# Mutations in an antibody Fv designed against a DUF4129 domain-containing protein

Target, a DUF4129 domain-containing protein from Pseudonocardiaceae: MTRAGDPWAVARQARTLNEAHDAVGRLRPPPSGEMPVWLEFYRRSAAVYAEVAETDRGHHHEALYWAGREARMAEEIDSRIRSGARAD

Starting Fv, numbered sequentially along each chain: VH: QVQLVESGGGVVRPGRSLRLSCAASGFTLSNYAMNWVRQAPGKGLEWVAYIINILNIKYYRDSVKGRFTISRDDSKNTLYLQMNSLRTEDTAVYYCARVESEESSYGFLYFGMDVWGLGTTVTVSS VL: DIVMTQSPLSLSVTPGEPASISCRSSQSLVSGSGNIYLDWYLQKPGHSPQLLIYLAANRYSGVPDRFSGSGSGTEYTLKISRVEAEDVGVYYCMQSYGSTMTFGQGTKLEIK

Here is the predicted structure of the unmutated complex.
Amino acid sequence: MTRAGDPWAVARQARTLNEAHDAVGRLRPPPSGEMPVWLEFYRRSAAVYAEVAETDRGHHHEALYWAGREARMAEEIDSRIRSGARAD
Amino acid sequence: QVQLVESGGGVVRPGRSLRLSCAASGFTLSNYAMNWVRQAPGKGLEWVAYIINILNIKYYRDSVKGRFTISRDDSKNTLYLQMNSLRTEDTAVYYCARVESEESSYGFLYFGMDVWGLGTTVTVSS
Amino acid sequence: DIVMTQSPLSLSVTPGEPASISCRSSQSLVSGSGNIYLDWYLQKPGHSPQLLIYLAANRYSGVPDRFSGSGSGTEYTLKISRVEAEDVGVYYCMQSYGSTMTFGQGTKLEIK
């Protein structure tokens, strides 16, 4: 049966850093994407890299670096959303 | 200025608990991986635990796993080490240290421990 | 755990002469991407440790160029081309290849 409605299915199955890069790259939103879309992307990509850090031990540190980078981008966007919500 | 200050050390009997604090100033703690490293009197350095703060991922040396818990409070910019079931072998000066890696141009997390605190002394004796 | 073995454990050097400290790991510290997860630290008497060399060969900011690191695989060396009085202390290698970290036993450097 198809999983056409879950674009992250392949990315969650990545077991190497290169597989994670490839799958996450295919899911990257266009530059014009809205902040909530980018927030979800960075949160999900961070989770993919964090899992790969444990399955690709030879790239453990590199995978953790990417997980941290994506999580930081997510936190930055989340902060901007919260600040906009409190503007008044 | 970038600074780490440890506190919470003391003298306790075996089996008791202590909570160490590491207050960070001059930088946002949640942007960095953080370590606890200890040094027994007259002995060398021994890594204890680290946390990747943005990810809340934690690693421990085997001899403290299940007894020690590394954690943080981002609102207080403070790192903690909860030490339960203390043993005489845990007697040491405890340092916290910052890993300089999150903004590295090298494309990997680990860079070295570039900022160290002055340490806090834990003595476990009967 | 990865065992780190330093030699010598103690070193007495005449000022201005070179010094060399070796560190051996029980397995390779080279990652799949070619990074070498070996650092060197100095602890001066009465002080906290300070980073000298990271990733086997890179001097940390502010470290004098008389300090150099080299090695790969399981064998690593810290060299001081001309020892100065301020170099006194205990030198540690540390591996961060695994998810746990281990220090060598330390090498105490003294001036003759």

All structures and binding effects described here were computed, not measured.

Round 1. Heavy-chain Leu55→Tyr left the Fv a weaker predicted binder. The mutation replaced an aliphatic side chain in CDR-H2 with a larger aromatic ring bearing a hydroxyl. Neither the starting Fv nor the variant could be placed reliably on the target, so no contact could account for the loss.

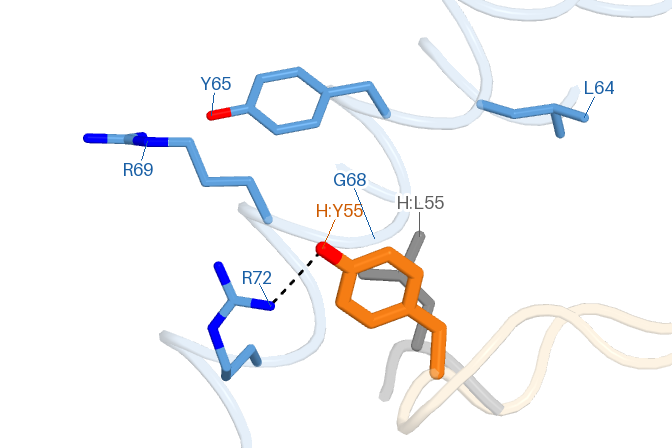
Heavy-chain Leu55→Tyr near target Leu64, Tyr65, Gly68, Arg69 and Arg72, with the earlier Fv overlaid on the new pose (old side chain gray, new orange, target blue). In every panel, a dashed line is a polar contact in that particular model; the text goes by what most predictions agree on, which may be fewer bonds.

Round 2. With the working design, still the starting Fv, as the baseline, heavy-chain Tyr59→Gly lowered predicted affinity. Glycine removed the whole side chain from this CDR-H2 position and allowed more backbone freedom. The binding mode was uncertain before and after, leaving the cause open.

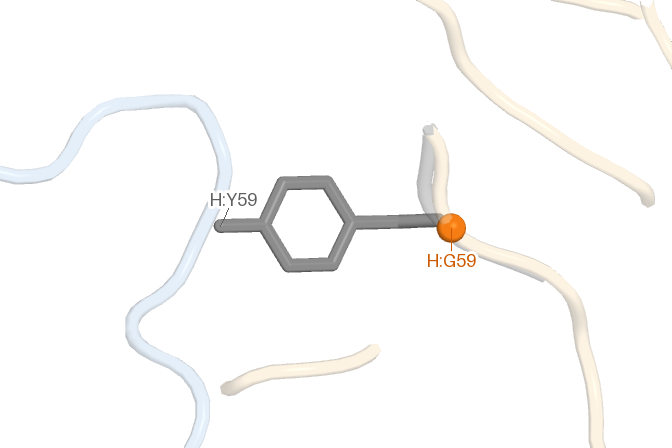
Heavy-chain Tyr59→Gly, with the earlier Fv overlaid on the new pose and no target residue near enough to draw.

Round 3. With light-chain Ser31→Lys, the Fv was predicted to bind less tightly. A small hydroxyl side chain in CDR-L1 became long and positively charged, but neither model established what it faced on the target.

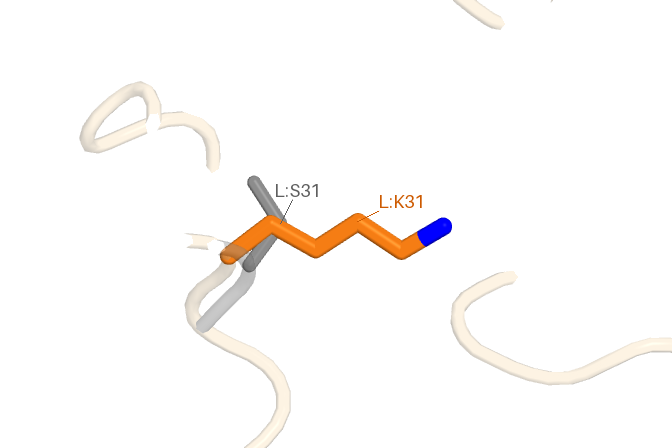
Light-chain Ser31→Lys, with the earlier Fv overlaid on the new pose and no target residue within drawing range.

Round 4. Modelled binding with heavy-chain Ser101→Thr worsened. Threonine kept the hydroxyl at this CDR-H3 position and added a methyl branch beside the backbone. No dependable interface was available to explain the result.

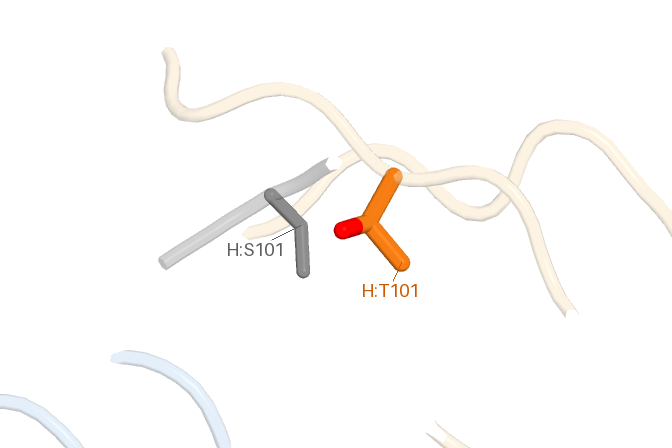
Heavy-chain Ser101→Thr, with no target residue close enough to show.

Round 5. Binding was computed for the light-chain Ser33→Lys variant, and the result was a loss relative to the working design. CDR-L1 exchanged a short hydrogen-bonding group for a flexible, charged one. Neither could be assigned a target partner with confidence.

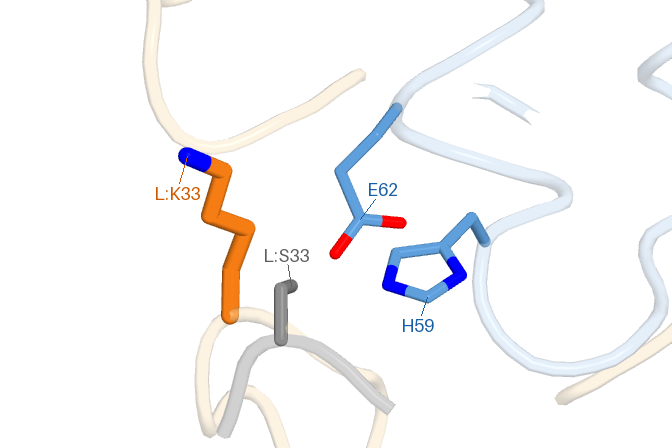
Light-chain Ser33→Lys with target His59 and Glu62.

Round 6. For heavy-chain Leu109→Val, predicted affinity decreased relative to the working design. This CDR-H3 side chain remained hydrophobic but became shorter and β-branched. Whether it lost any packing against the target was unresolved.

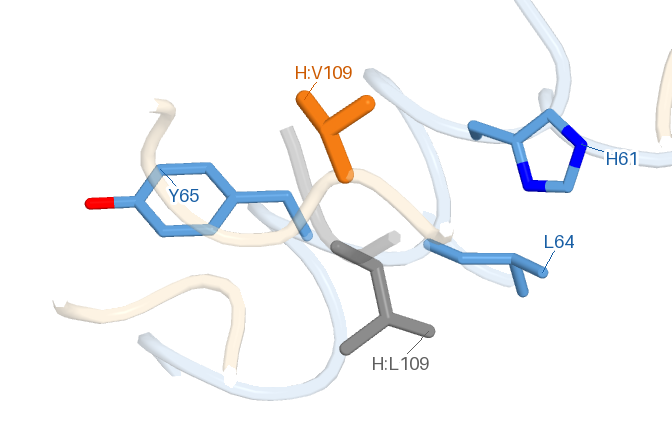
Heavy-chain Leu109→Val with target His61, Leu64 and Tyr65.

Round 7. Light-chain Tyr37→Asn made the Fv a weaker binder in the prediction. Asparagine preserved hydrogen-bonding capacity in CDR-L1 but gave up the broad face of an aromatic ring. Both complexes were too uncertain to tie the loss to a contact.

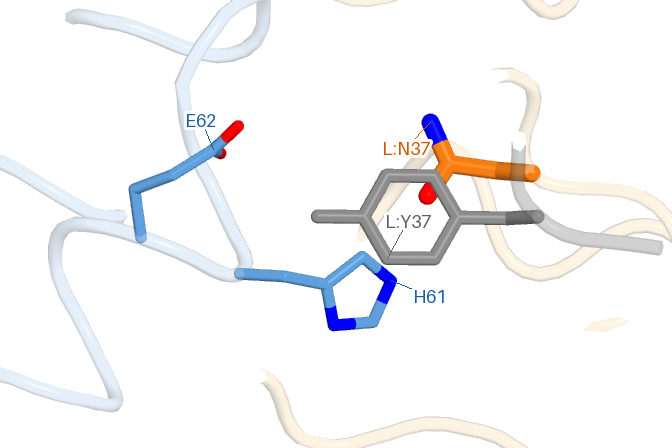
Light-chain Tyr37→Asn with target His61 and Glu62.

Round 8. Against the working design, heavy-chain Gly107→Ser/light-chain Gly32→Ser/light-chain Ser99→Asp lowered computed affinity. The mutations replaced flexible glycines in CDR-H3 and CDR-L1 and added a negative charge to CDR-L3. Because they came together, with no settled binding geometry, none could be blamed individually.

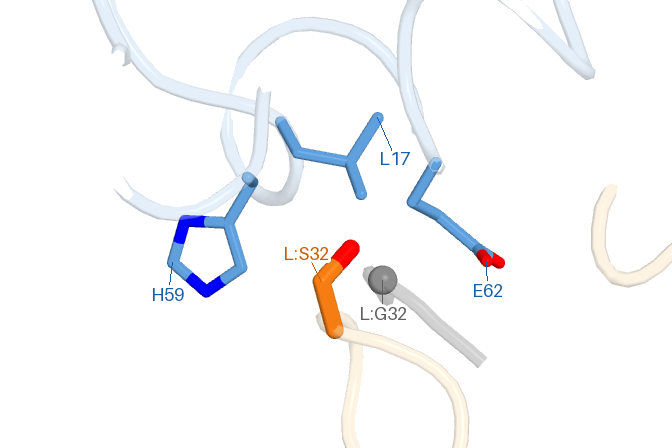
Light-chain Gly32→Ser near target Leu17, His59 and Glu62, with the earlier Fv overlaid on the new pose.

Round 9. With heavy-chain Tyr59→His, the Fv was expected to bind less tightly. Unlike glycine, histidine retained a ring at this CDR-H2 site, though a smaller and more polar one. The two losses suggested a preference for tyrosine's larger surface, although no reliable contacts supported that inference.

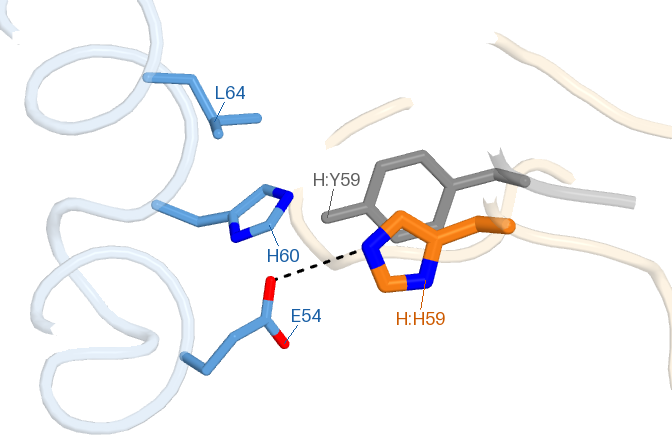
Heavy-chain Tyr59→His with target Glu54, His60 and Leu64.

Round 10. Predicted binding with light-chain Ser31→Phe worsened. Phenylalanine brought a bulky, uncharged ring into CDR-L1, so positive charge could not explain both this loss and the one with lysine. The orientation of the Fv remained undetermined.

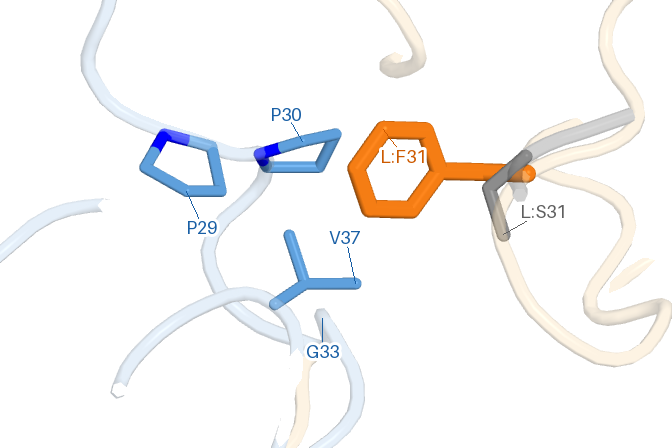
Light-chain Ser31→Phe near target Pro29, Pro30, Gly33 and Val37, with the earlier Fv overlaid on the new pose.

Round 11. Evaluation of heavy-chain Leu55→Trp gave a loss in computed binding relative to the working design. Like tyrosine, tryptophan put a large, rigid ring at this CDR-H2 position. Aromatic bulk may have suited the site poorly, but the models were too uncertain to demonstrate a clash.

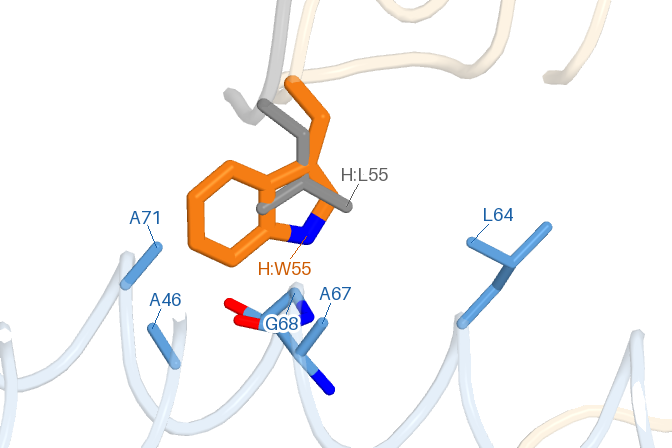
Heavy-chain Leu55→Trp with target Ala46, Leu64, Ala67, Gly68 and Ala71.

Round 12. In the light-chain Ser31→His variant, modelled affinity fell below that of the working design. Histidine, lysine and phenylalanine all enlarged this CDR-L1 residue and removed its hydroxyl. Either change could have mattered, and there were no trustworthy contacts to distinguish them.

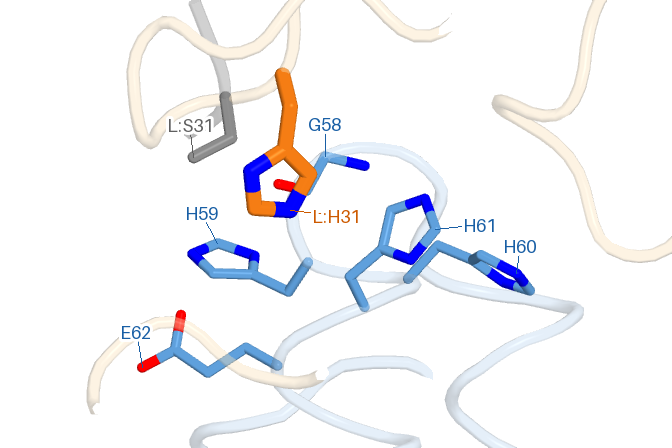
Light-chain Ser31→His with target Gly58, His59, His60, His61 and Glu62.

Round 13. Heavy-chain Ile57→Tyr yielded a weaker predicted binder. A β-branched aliphatic residue in CDR-H2 became a longer aromatic one, again without a well-defined interface to interpret. No mutation so far had been retained, and the starting Fv remained the working design.

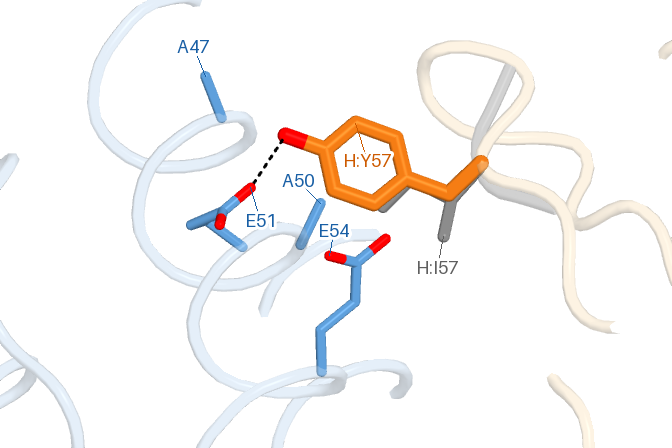
Heavy-chain Ile57→Tyr near target Ala47, Ala50, Glu51 and Glu54, with the earlier Fv overlaid on the new pose.

Round 14. With the working design as the baseline, light-chain Gly98→Asp raised predicted affinity. The glycine version had no reliable placement, whereas the variant had an interpretable pose in which this CDR-L3 aspartate grazed target Arg57, a loop residue. Attraction between the carboxylate and the positively charged arginine may have helped, as may reduced flexibility in CDR-L3, but so light a contact did not establish the cause. The mutation was carried forward.

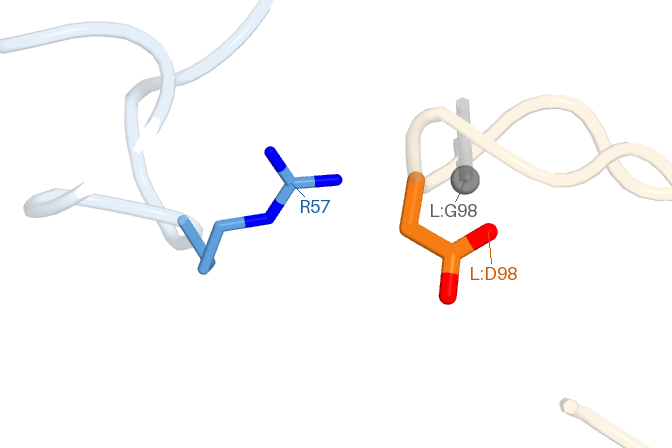
Light-chain Gly98→Asp with target Arg57.

Round 15. With heavy-chain Ile52→Leu/Gly107→Val/Tyr110→Phe, the Fv was predicted to bind more tightly. In CDR-H2, Leu52 rested against target Leu64, as isoleucine had. In CDR-H3, Gly107 had only brushed target Glu62 and Tyr65, whereas Val107 packed against target His61 and Glu62. Heavy-chain Tyr110 had made no persistent contact, but Phe110, lacking the hydroxyl, also met target His61.

Contacts shifted elsewhere too. Heavy-chain Ile54 gained packing with target Gly68, heavy-chain Leu55 moved from target Gly68 to Ala71, and heavy-chain Tyr59 engaged target His60, while heavy-chain Phe108 lost its packing with target His61 and Glu62. The new nonpolar surfaces around target His61 plausibly improved the fit along the helix, but no mutation was tested alone. All three entered the working design.

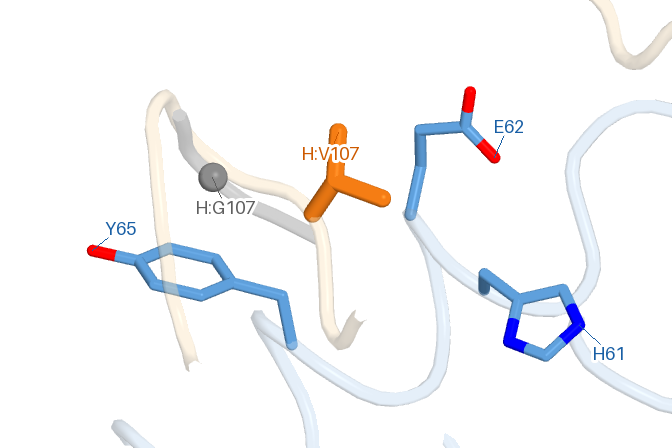
Heavy-chain Gly107→Val with target His61, Glu62 and Tyr65.

Round 16. Computed binding with heavy-chain Ile57→Leu worsened. The CDR-H2 isoleucine had made glancing contact with target Ala50 and Leu64, whereas leucine sat more firmly against Ala50 and no longer reached Leu64. These contacts did not clearly explain the loss. Since leucine and tyrosine both lack β-branching, isoleucine's shape may have mattered. Isoleucine was kept.

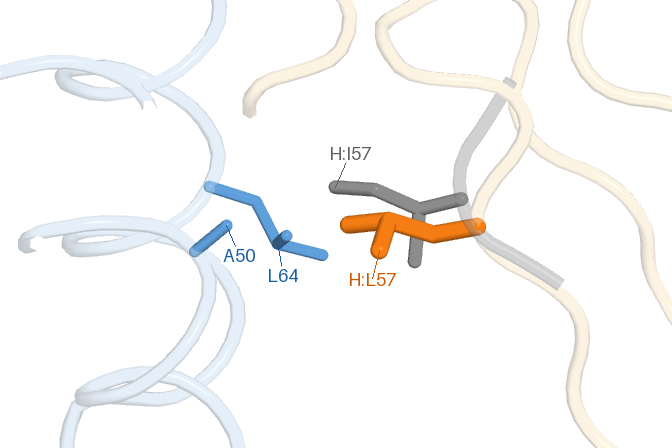
Heavy-chain Ile57→Leu with target Ala50 and Leu64.

Round 17. Binding was modelled for light-chain Met101→Leu, and the result was a large loss relative to the working design. Neither residue made sustained contact with the target from this CDR-L3 position, so the interface offered no direct explanation. The flexible, unbranched methionine may have supported the binding loops in a way leucine could not. The mutation was discarded.

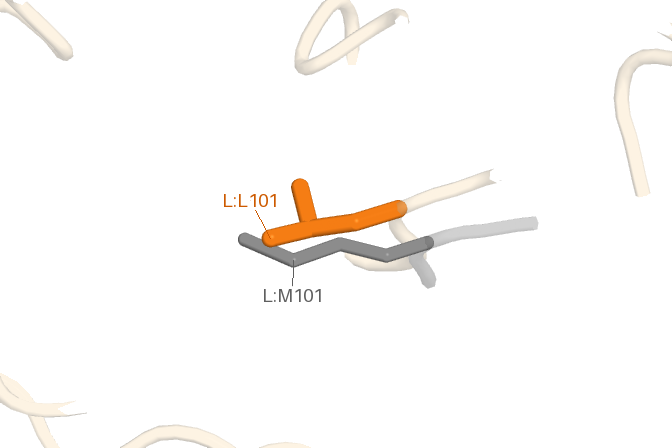
Light-chain Met101→Leu, with no target residue near enough to draw.

Round 18. For heavy-chain Phe108→Leu, predicted affinity increased relative to the working design. In CDR-H3, phenylalanine had formed backbone hydrogen bonds with target His61 and lain against target Leu64 and Tyr65. Leucine preserved the hydrogen bonding and the Leu64 contact but no longer packed against Tyr65. The smaller side chain may have fitted more easily beside the helix, although it made no new contact to account for the gain. The mutation was retained.

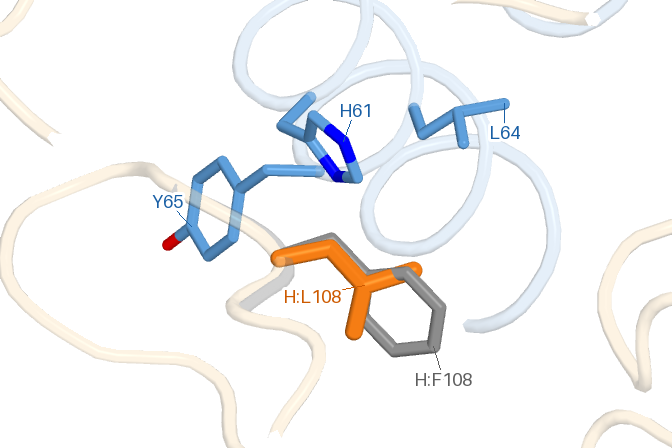
Heavy-chain Phe108→Leu with target His61, Leu64 and Tyr65.

The best design combined heavy-chain Ile52→Leu/Gly107→Val/Phe108→Leu/Tyr110→Phe with light-chain Gly98→Asp. It was predicted to bind far better than the starting Fv, and its interface was modelled with confidence.

Final Fv: VH: QVQLVESGGGVVRPGRSLRLSCAASGFTLSNYAMNWVRQAPGKGLEWVAYILNILNIKYYRDSVKGRFTISRDDSKNTLYLQMNSLRTEDTAVYYCARVESEESSYVLLFFGMDVWGLGTTVTVSS VL: DIVMTQSPLSLSVTPGEPASISCRSSQSLVSGSGNIYLDWYLQKPGHSPQLLIYLAANRYSGVPDRFSGSGSGTEYTLKISRVEAEDVGVYYCMQSYDSTMTFGQGTKLEIK

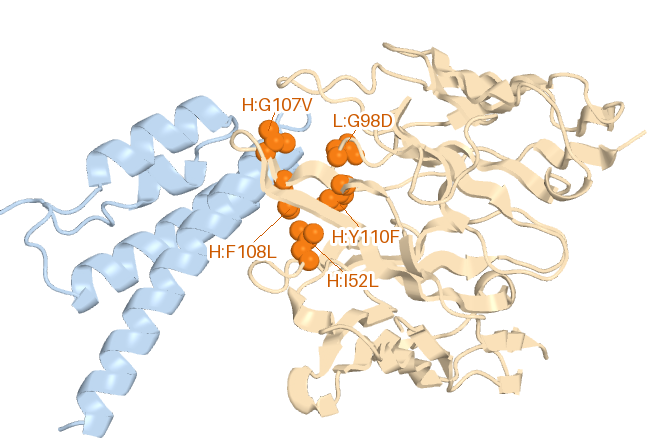
The whole final complex, with the target pale blue, the Fv pale orange and side chains that differ from the start as orange spheres.

The predictions favored a binder that surrounded target His61 with aliphatic and aromatic side chains, here heavy-chain Val107 and Phe110 and light-chain Tyr37, supported by backbone hydrogen bonds from heavy-chain Leu108 and light-chain Ser96. Leucine suited heavy-chain positions 52 and 108, against target Leu64. Aliphatic side chains also covered the target's small helical residues, with heavy-chain Ile54 on Ala67 and Gly68, Leu55 on Ala46 and Ala71, and Ile57 on Ala50. Rings met rings where heavy-chain Tyr59 contacted target His60 and heavy-chain Tyr106 contacted target Tyr65 and Trp66.

Acidic side chains were favored opposite the target's arginines. In the final model, light-chain Asp98 formed a salt bridge with target Arg57, and heavy-chain Glu103 with target Arg72. Light-chain Tyr97 lay against target Arg57 and Gly58, while the small light-chain residues Gly32 and Ser33 hydrogen-bonded to target Gly58 and Glu62, respectively.

The predictions disfavored aromatics at heavy-chain 55 and 57, larger residues at light-chain 31 and 33, and loss of tyrosine at heavy-chain 59 or light-chain 37, although those comparisons lacked reliable poses. They also argued against assuming that conservative exchanges are harmless, favoring isoleucine over leucine at heavy-chain 57 and, strongly, methionine over leucine at light-chain 101.